Nanobody replacements against an HTH cro/C1-type domain from Rhodobacterales

The target is a helix-turn-helix protein of the cro/C1 type from Rhodobacterales, and the sequence used here may be just one domain of it. The binder is a 124-residue nanobody, numbered sequentially along its chain rather than by an antibody scheme.

Target sequence: MSKKPHEETRLAKYIERRVLELKARKSQLQIAGEAGFPNANMVTMIKNGSSKLALDRVPSMARSLECDQAYLMGLA

Starting nanobody: QVQLVESGGGLVQAGGSLRLSCAASRRLSDIDAMAWFRQAPGKEREFVAKIDMSDGSTTYGDSVKGRFTISRDNAEYLVYLQMDSLKPEDTAVYYCAAIKLDYGYGYFGGPTYWGQGTQVTVSS

Backbone model:
């Protein structure tokens, strides 16, 4: 039975949690824009395990998710 | 809790080499990864290198790949960053970080620990 390539990673689960924690004041579209992604689908794909987070995006993603860059790098 | 102290920074000419050390206050046996970051004036902090403490595998930022090497001592008290072929754009404060991915079973979001930083200046 095949799974999405990154579905069960700590990274995917953590990003999903952070997106939910920020929902009251920052949309997924805002998170994607601040991280430098062309559209919000990239954030959706990372948080549900369909894509991995490129290492060069970790700093901007940590800033947009308002989380520790070293922790996010540890997950990636 | 672990305390980290970086050392080995200084002034070096372009093309030169420098070795940074990160000394831990205790053995790093419960740390999942060690990493180096750097921050130049007026810029955001950027990833430099990471070593996975379970298997020793390493990951590098694109700007330093092939020039920098992260390693650790056998006793797991020290992490090193060997920096070769240094360029003026490598000028920054370099920070060591210790990363725990979990506080324990079933919960992630574990602590990270940061050193105070050491200045590296590369002159042309």
């Amino acid at each position: 039975m095949s799974k999405k390539p990154h579905e069960e990673t700590r990274l995917a689960k953590y990003i999903e949690r952070r997106v939910l924690e920020l929902k009251a004041r920052k949309s997924q579209l805002q998170i994607a824009g601040e991280a430098g992604f062309p559209n919000a689908n990239m954030v959706t794909m990372i948080k549900n395990g369909s894509s991995k987070l490129a290492l060069d995006r970790v700093p901007s993603m940590a800033r947009s998710l308002e989380c520790d860059q070293a922790y996010l790098m540890g997950l990636a | 809790q672990v305390q980290l102290v970086e050392s080995g920074g200084g002034l070096v000419q372009a093309g030169g080499s420098l070795r940074l050390s990160c000394a831990a206050s205790r053995r790093l046996s419960d740390i999942d990864a060690m990493a180096w970051f750097r921050q130049a004036p007026g810029k955001e902090r950027e990833f430099v290198a990471k070593i996975d403490m379970s298997d020793g595998s390493t990951t590098y930022g694109d700007s330093v790949k092939g020039r920098f090497t992260i390693s650790r001592d056998n006793a797991e008290y020290l992490v090193y960053l060997q920096m070769d072929s240094l360029k003026p754009e490598d000028t920054a404060v370099y920070y060591c970080a210790a990363i725990k991915l979990d506080y324990g079973y079933g919960y992630f979001g574990g602590p990270t620990y940061w050193g105070q930083g050491t200045q590296v200046t590369v002159s042309s």

The site is mostly helical. It takes in the target's Arg10, Lys13, Tyr14 and Arg17, a stretch from Leu55 to Arg63, and the segment from Asp68 to Ala76. All structures and outcomes here are computed, with no affinity measurements behind them. Each variant is built on, and compared with, the best design so far, the incumbent. The first incumbent is the starting nanobody, which has no reliably predicted binding mode.

1. Asp55 to Ser in CDR2, with Gly110 to Asn in CDR3, leaves the binder's predicted hold on the target looser than the incumbent's. Neither design settles into a credible pose, so there are no contacts to explain the difference. The starting nanobody stays.

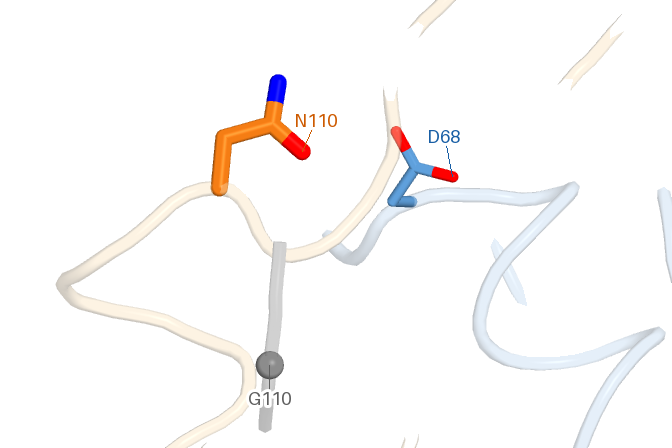
Gly110 to Asn near target Asp68, with the old binder overlaid on the new pose; in the close-ups, old side chains are gray, new ones orange and target residues blue. Dashes in these pictures mark polar contacts in a single prediction; a bond that most other predictions lack is treated as absent in the text.

2. The variant carrying Asp55 to Ser, Ile99 to Val, Lys100 to Gln and Gly110 to Asn is predicted to outperform the incumbent by a wide margin. A defined complex appears: in CDR3, Val99 lies against target Ala70 and Tyr71, and Asn110 both packs against Tyr71 and hydrogen bonds to it. Ser55 and Gln100 make no consistent contact. Since the replacements at 55 and 110 did not suffice in variant 1, the difference lies with 99, 100 or both. Valine may fit better, or losing a lysine may help near the target's basic residues. All four are carried forward.

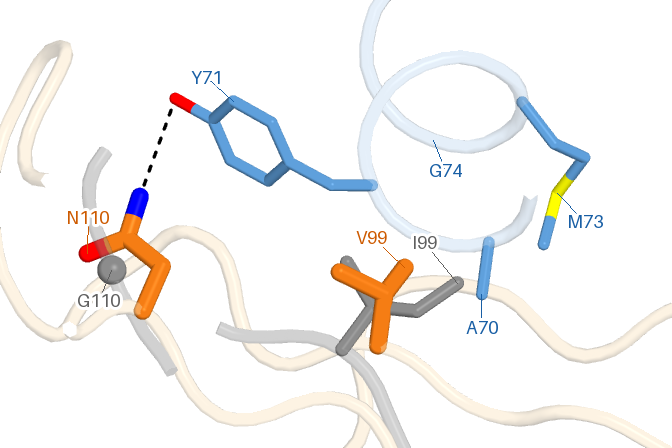
Ile99 to Val and Gly110 to Asn, with target Ala70, Tyr71, Met73 and Gly74.

3. My read on Phe108 to Tyr in CDR3 is a probable large loss in predicted affinity. The phenylalanine rests against target Arg17, whereas the tyrosine variant has no dependable pose. The only addition is a hydroxyl, so I infer that the ring's tip has little room or no good partner for a polar group. Phe108 stays.

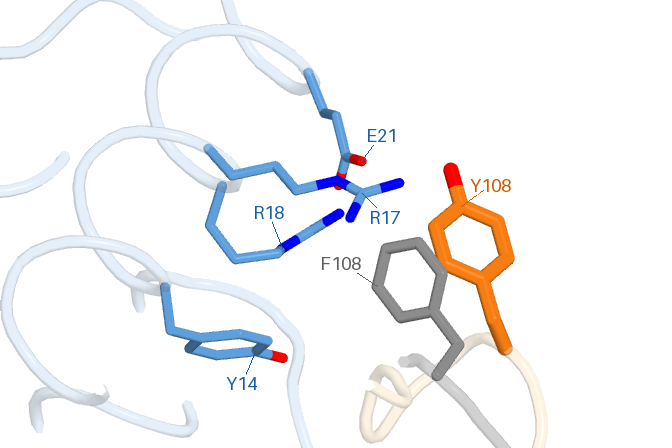
Phe108 to Tyr, with target Tyr14, Arg17, Arg18 and Glu21.

4. With Ala35 to Gly in CDR1 and Tyr107 to Val in CDR3, predicted binding goes up. Ala35 packed against target Met73, which glycine only grazes, and valine gives up Tyr107's marginal contacts with target Arg17 and Tyr71. The new contacts are in the framework: binder Phe37 gains target Val58, and Phe47 gains Met73 while losing Asp56. Binder Ala33 also eases off Met73. Smaller side chains may let the framework aromatics seat better, though I cannot credit either replacement alone. This variant becomes the incumbent.

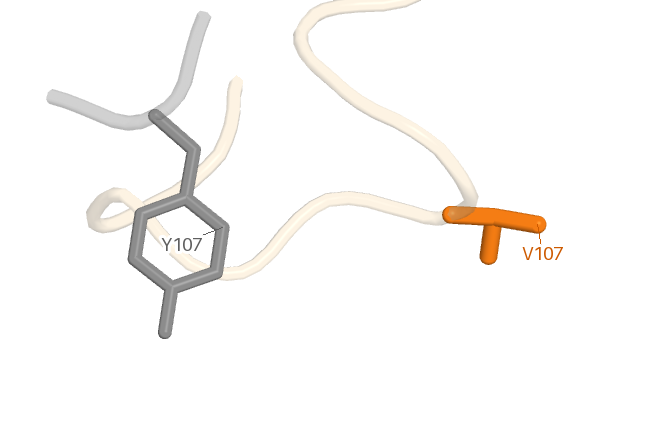
Tyr107 to Val, with the old binder overlaid on the new pose and no target residue close enough to draw.

5. Gln100 to Phe and Gly104 to Asn, both in CDR3, leave the modelled hold about as it was. Phe100 just brushes target Tyr71, where glutamine made no lasting contact, and Asn104 loses the glycine's faint touch on Arg17. Binder Pro111 picks up packing on Tyr71 as Asn110 lets it go. Both replaced positions look peripheral, and the incumbent is kept.

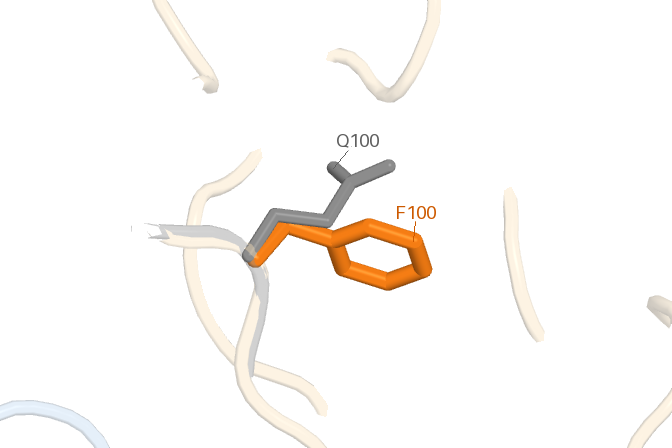
Gln100 to Phe, with no target residue close enough to draw.

6. The binder carrying Asn110 to Trp is expected to underperform the incumbent badly. Asparagine fits against target Tyr71, but with tryptophan no convincing complex forms. An indole might seem a natural partner for a tyrosine, yet it is probably too bulky for this spot. Asn110 is retained.

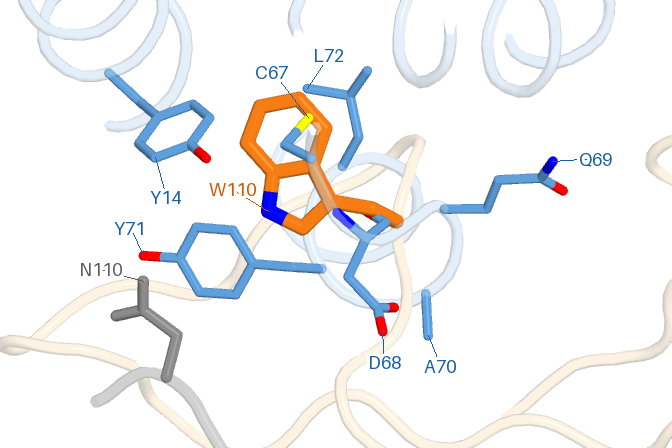
Asn110 to Trp overlaid on the earlier design's pose, with target residues including Tyr14, Asp68 and Tyr71.

7. I read Gly35 to Pro, Leu101 to Ser, Asp102 to Tyr and Gly104 to Ser as a likely steep loss in computed affinity. The pose is no longer defined. In the incumbent, CDR3's Leu101 packs against target Arg10, Tyr71, Gly74 and Leu75, while the other three positions only skim the target. Serine would remove most of that nonpolar surface, and proline could disturb the strand at 35, but the causes cannot be separated. Nothing is kept.

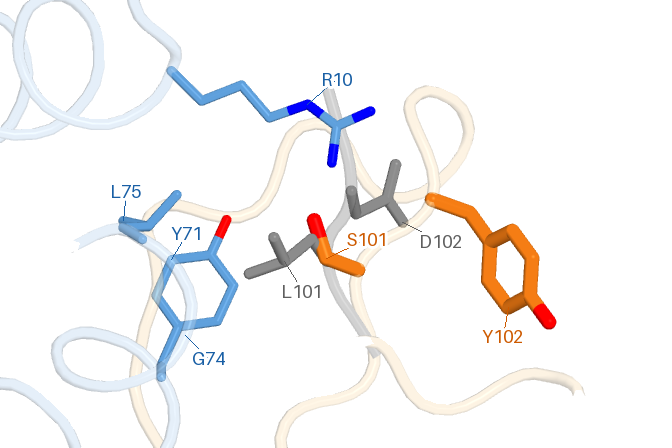
Leu101 to Ser and Asp102 to Tyr overlaid on the earlier design's pose, with target Arg10, Tyr71, Gly74 and Leu75.

8. For Leu101 to Tyr with Thr112 to Val, predicted binding goes down. Tyr101 keeps the packing on target Tyr71, Gly74 and Leu75 and adds hydrogen bonds to the backbone of Tyr71 and Leu75, but loses Arg10. Val112, lacking threonine's hydroxyl, drops the hydrogen bond to target Asp68, along with the contact to Ala70. Binder Phe37 gains Ala70, while Asn110 comes off Tyr71. The new hydrogen bonds apparently do not repay these losses, and the incumbent stands.

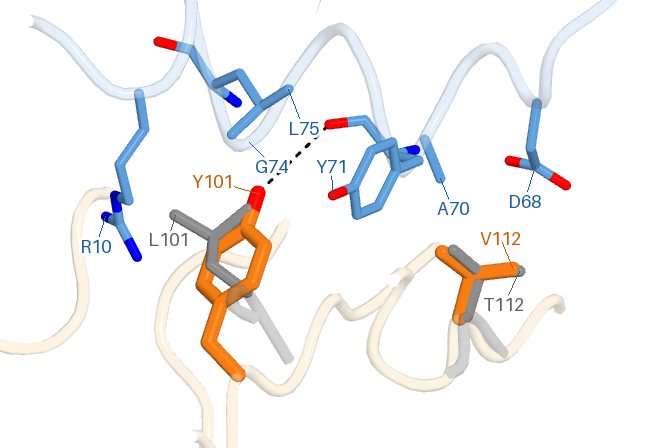
Leu101 to Tyr and Thr112 to Val, with target Arg10, Asp68, Ala70, Tyr71, Gly74 and Leu75.

9. Ala33 to Lys, Asp102 to Gly, Tyr103 to Arg and Asn110 to Thr leave the predicted hold far looser, with no trustworthy pose. Previously Ala33 sat at the edge of target Met73 and Gly74, Tyr103 packed on Arg10, and Asn110 on Tyr71, which Asp102 grazed. Adding two positive charges and removing a negative one plausibly suits the neighbourhood of Arg10 poorly, though crowding at 33 or 110 could also contribute. The variant is dropped.

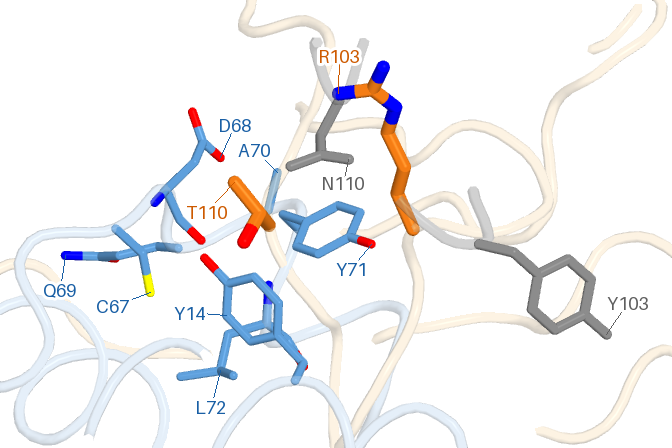
Tyr103 to Arg and Asn110 to Thr overlaid on the earlier design's pose, with target residues including Tyr14, Asp68 and Tyr71.

10. A binder with Lys50 to Leu, Val99 to Met, Gly104 to Asp and Asn110 to Ser falls far short of the incumbent in predicted binding. No reliable complex remains. In CDR2, Lys50 had packed against target Leu55 and Met73 and hydrogen bonded to the backbone of Met73 and Ala76, bonds that a leucine side chain cannot make. That is one suspect, but Val99's fit against Ala70 and Tyr71 and Asn110's against Tyr71 are altered too. None is carried forward.

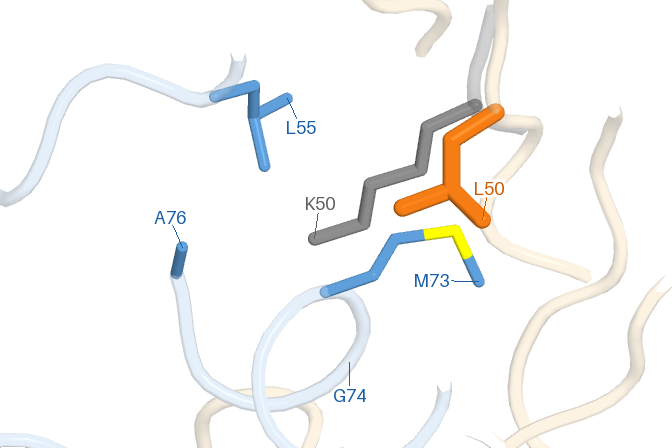
Lys50 to Leu overlaid on the earlier design's pose, with target Leu55, Met73, Gly74 and Ala76.

11. My reading of Leu101 to Phe is that predicted affinity probably falls sharply. Leucine's packing among target Arg10, Tyr71, Gly74 and Leu75 gives way to an undefined pose. Size alone cannot be the reason, since tyrosine kept a pose in variant 8. Perhaps a flat ring fits awkwardly and tyrosine's hydrogen bonds partly compensated, although that variant also changed 112. Leu101 stays.

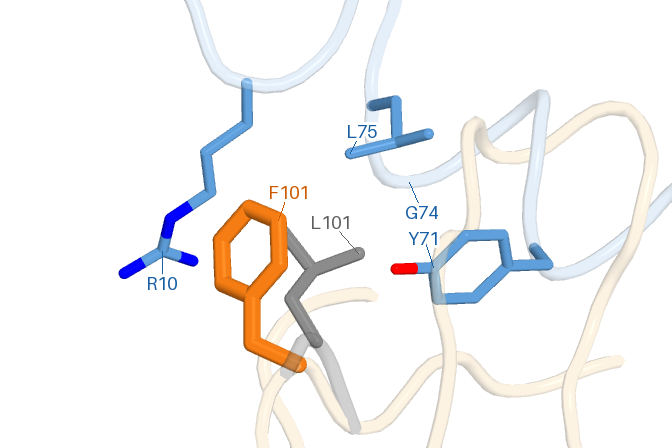
Leu101 to Phe overlaid on the earlier design's pose, with target Arg10, Tyr71, Gly74 and Leu75.

12. With Gly35 to Leu, Leu101 to Pro, Asp102 to Thr and Asn110 to Asp, modelled binding drops heavily. The model cannot place this binder with any assurance. Proline would remove Leu101's packing and constrain the loop, leucine at 35 may crowd target Met73, and aspartate at 110 puts a charge beside Tyr71. Any of these could be responsible, and the incumbent is unchanged.

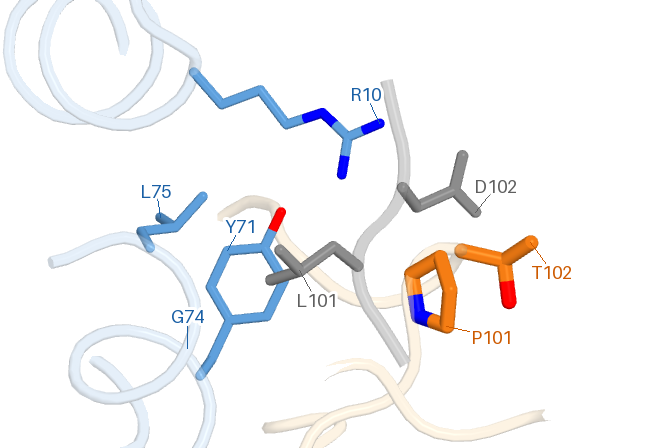
Leu101 to Pro and Asp102 to Thr overlaid on the earlier design's pose, with target Arg10, Tyr71, Gly74 and Leu75.

13. Gly35 to Ser and Asp102 to Lys leave the computed hold much looser. The original residues only graze target Met73 and Tyr71 respectively, so direct contacts do not explain why the pose disappears. The charge reversal in a loop that lies by target Arg10 is a plausible cause, but serine at 35 may matter as well. Both are discarded.

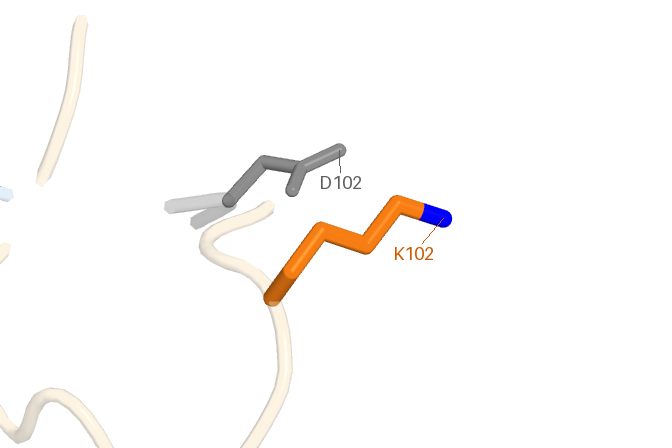
Asp102 to Lys overlaid on the earlier design's pose, with no target residue close enough to draw.

14. The binder carrying Pro111 to Lys in CDR3 is predicted to outperform the incumbent. Neither residue makes a persistent contact with the target. However, binder Phe108 now packs against target Arg10, Lys13 and Tyr14. I infer that releasing proline's backbone constraint lets the loop seat that ring more fully, with no sign that the lysine's charge itself helps. This is the new incumbent.

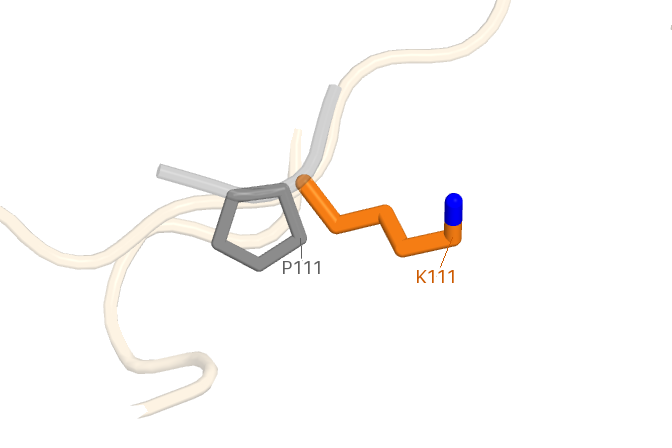
Pro111 to Lys, with no target residue close enough to draw.

15. I take Val99 to Ile with Asn110 to Ala as a probable loss in predicted affinity. Isoleucine keeps target Tyr71 but trades Ala70 for Gly74, and Ala110 still packs on Tyr71. Binder Leu101 loses Tyr71 and Phe108 loses Arg10, while framework Arg45 gains target Gln69. The extra carbon at 99 may nudge the loop out of place, which would agree with variant 2, but the effect of alanine is not separated. The incumbent remains.

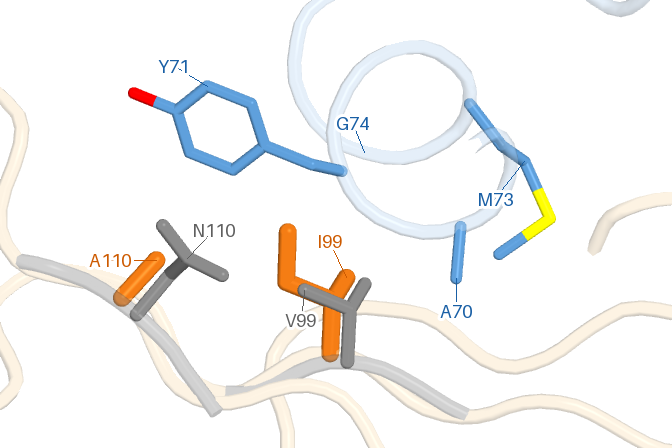
Val99 to Ile and Asn110 to Ala, with target Ala70, Tyr71, Met73 and Gly74.

16. For Phe108 to Leu with Thr112 to Lys, expected binding goes down. Phe108 had packed against target Arg10, Lys13, Tyr14 and Arg17, with a backbone hydrogen bond to Tyr71, and leucine holds none of these. Lys112 still touches target Asp68 but forms no salt bridge, and loses threonine's hydrogen bond and its packing on Ala70 and Tyr71. Binder Asp102 also loses a salt bridge to Arg10, while Arg45 gains Gln69. CDR3 appears to slacken at both positions, and neither replacement is kept.

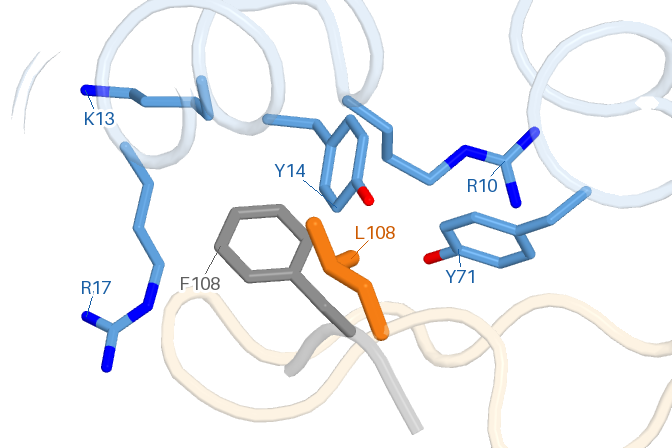
Phe108 to Leu, with target Arg10, Lys13, Tyr14, Arg17 and Tyr71.

The best design overall is variant 14, which has a well-defined modelled interface and is predicted to bind far better than the start. It carries Ala35 to Gly, Asp55 to Ser, Ile99 to Val, Lys100 to Gln, Tyr107 to Val, Gly110 to Asn and Pro111 to Lys.

Final nanobody: QVQLVESGGGLVQAGGSLRLSCAASRRLSDIDAMGWFRQAPGKEREFVAKIDMSSGSTTYGDSVKGRFTISRDNAEYLVYLQMDSLKPEDTAVYYCAAVQLDYGYGVFGNKTYWGQGTQVTVSS

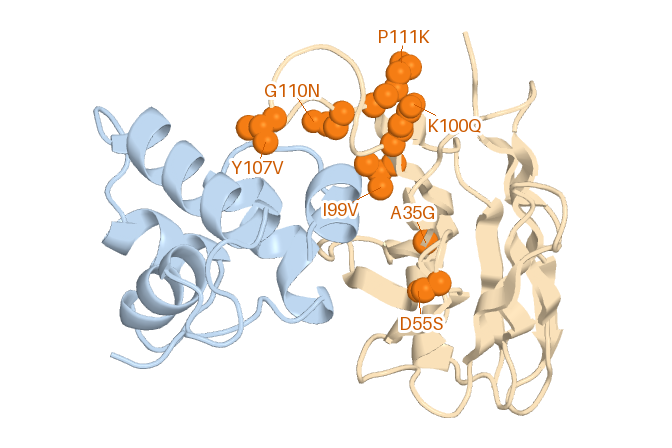
The whole final complex, with the target pale blue, the binder pale orange and the side chains that differ from the start as orange spheres.

The predictions favor a CDR3 that surrounds target Tyr71 with modestly sized side chains: Val99, Leu101, Asn110 and Thr112, whose hydroxyl can bond to target Asp68. They favor a plain phenyl ring at 108, lying against target Arg10, Lys13, Tyr14 and Arg17, and an acid at 102 to pair with Arg10. Beyond CDR3, binder Phe37 and Phe47 cover the hydrophobic patch around target Pro59 and Met73, and Lys50 bonds to the backbone of Met73 and Ala76. Binder Glu44 pairs with target Arg63, and Trp114 hydrogen bonds to Asp68.

The models argue most clearly against tyrosine at 108, phenylalanine at 101 and tryptophan at 110, and they prefer lysine to proline at 111. On weaker evidence, from combined replacements, they favor keeping glycine at 35 and avoiding positive charge at 102 and 103.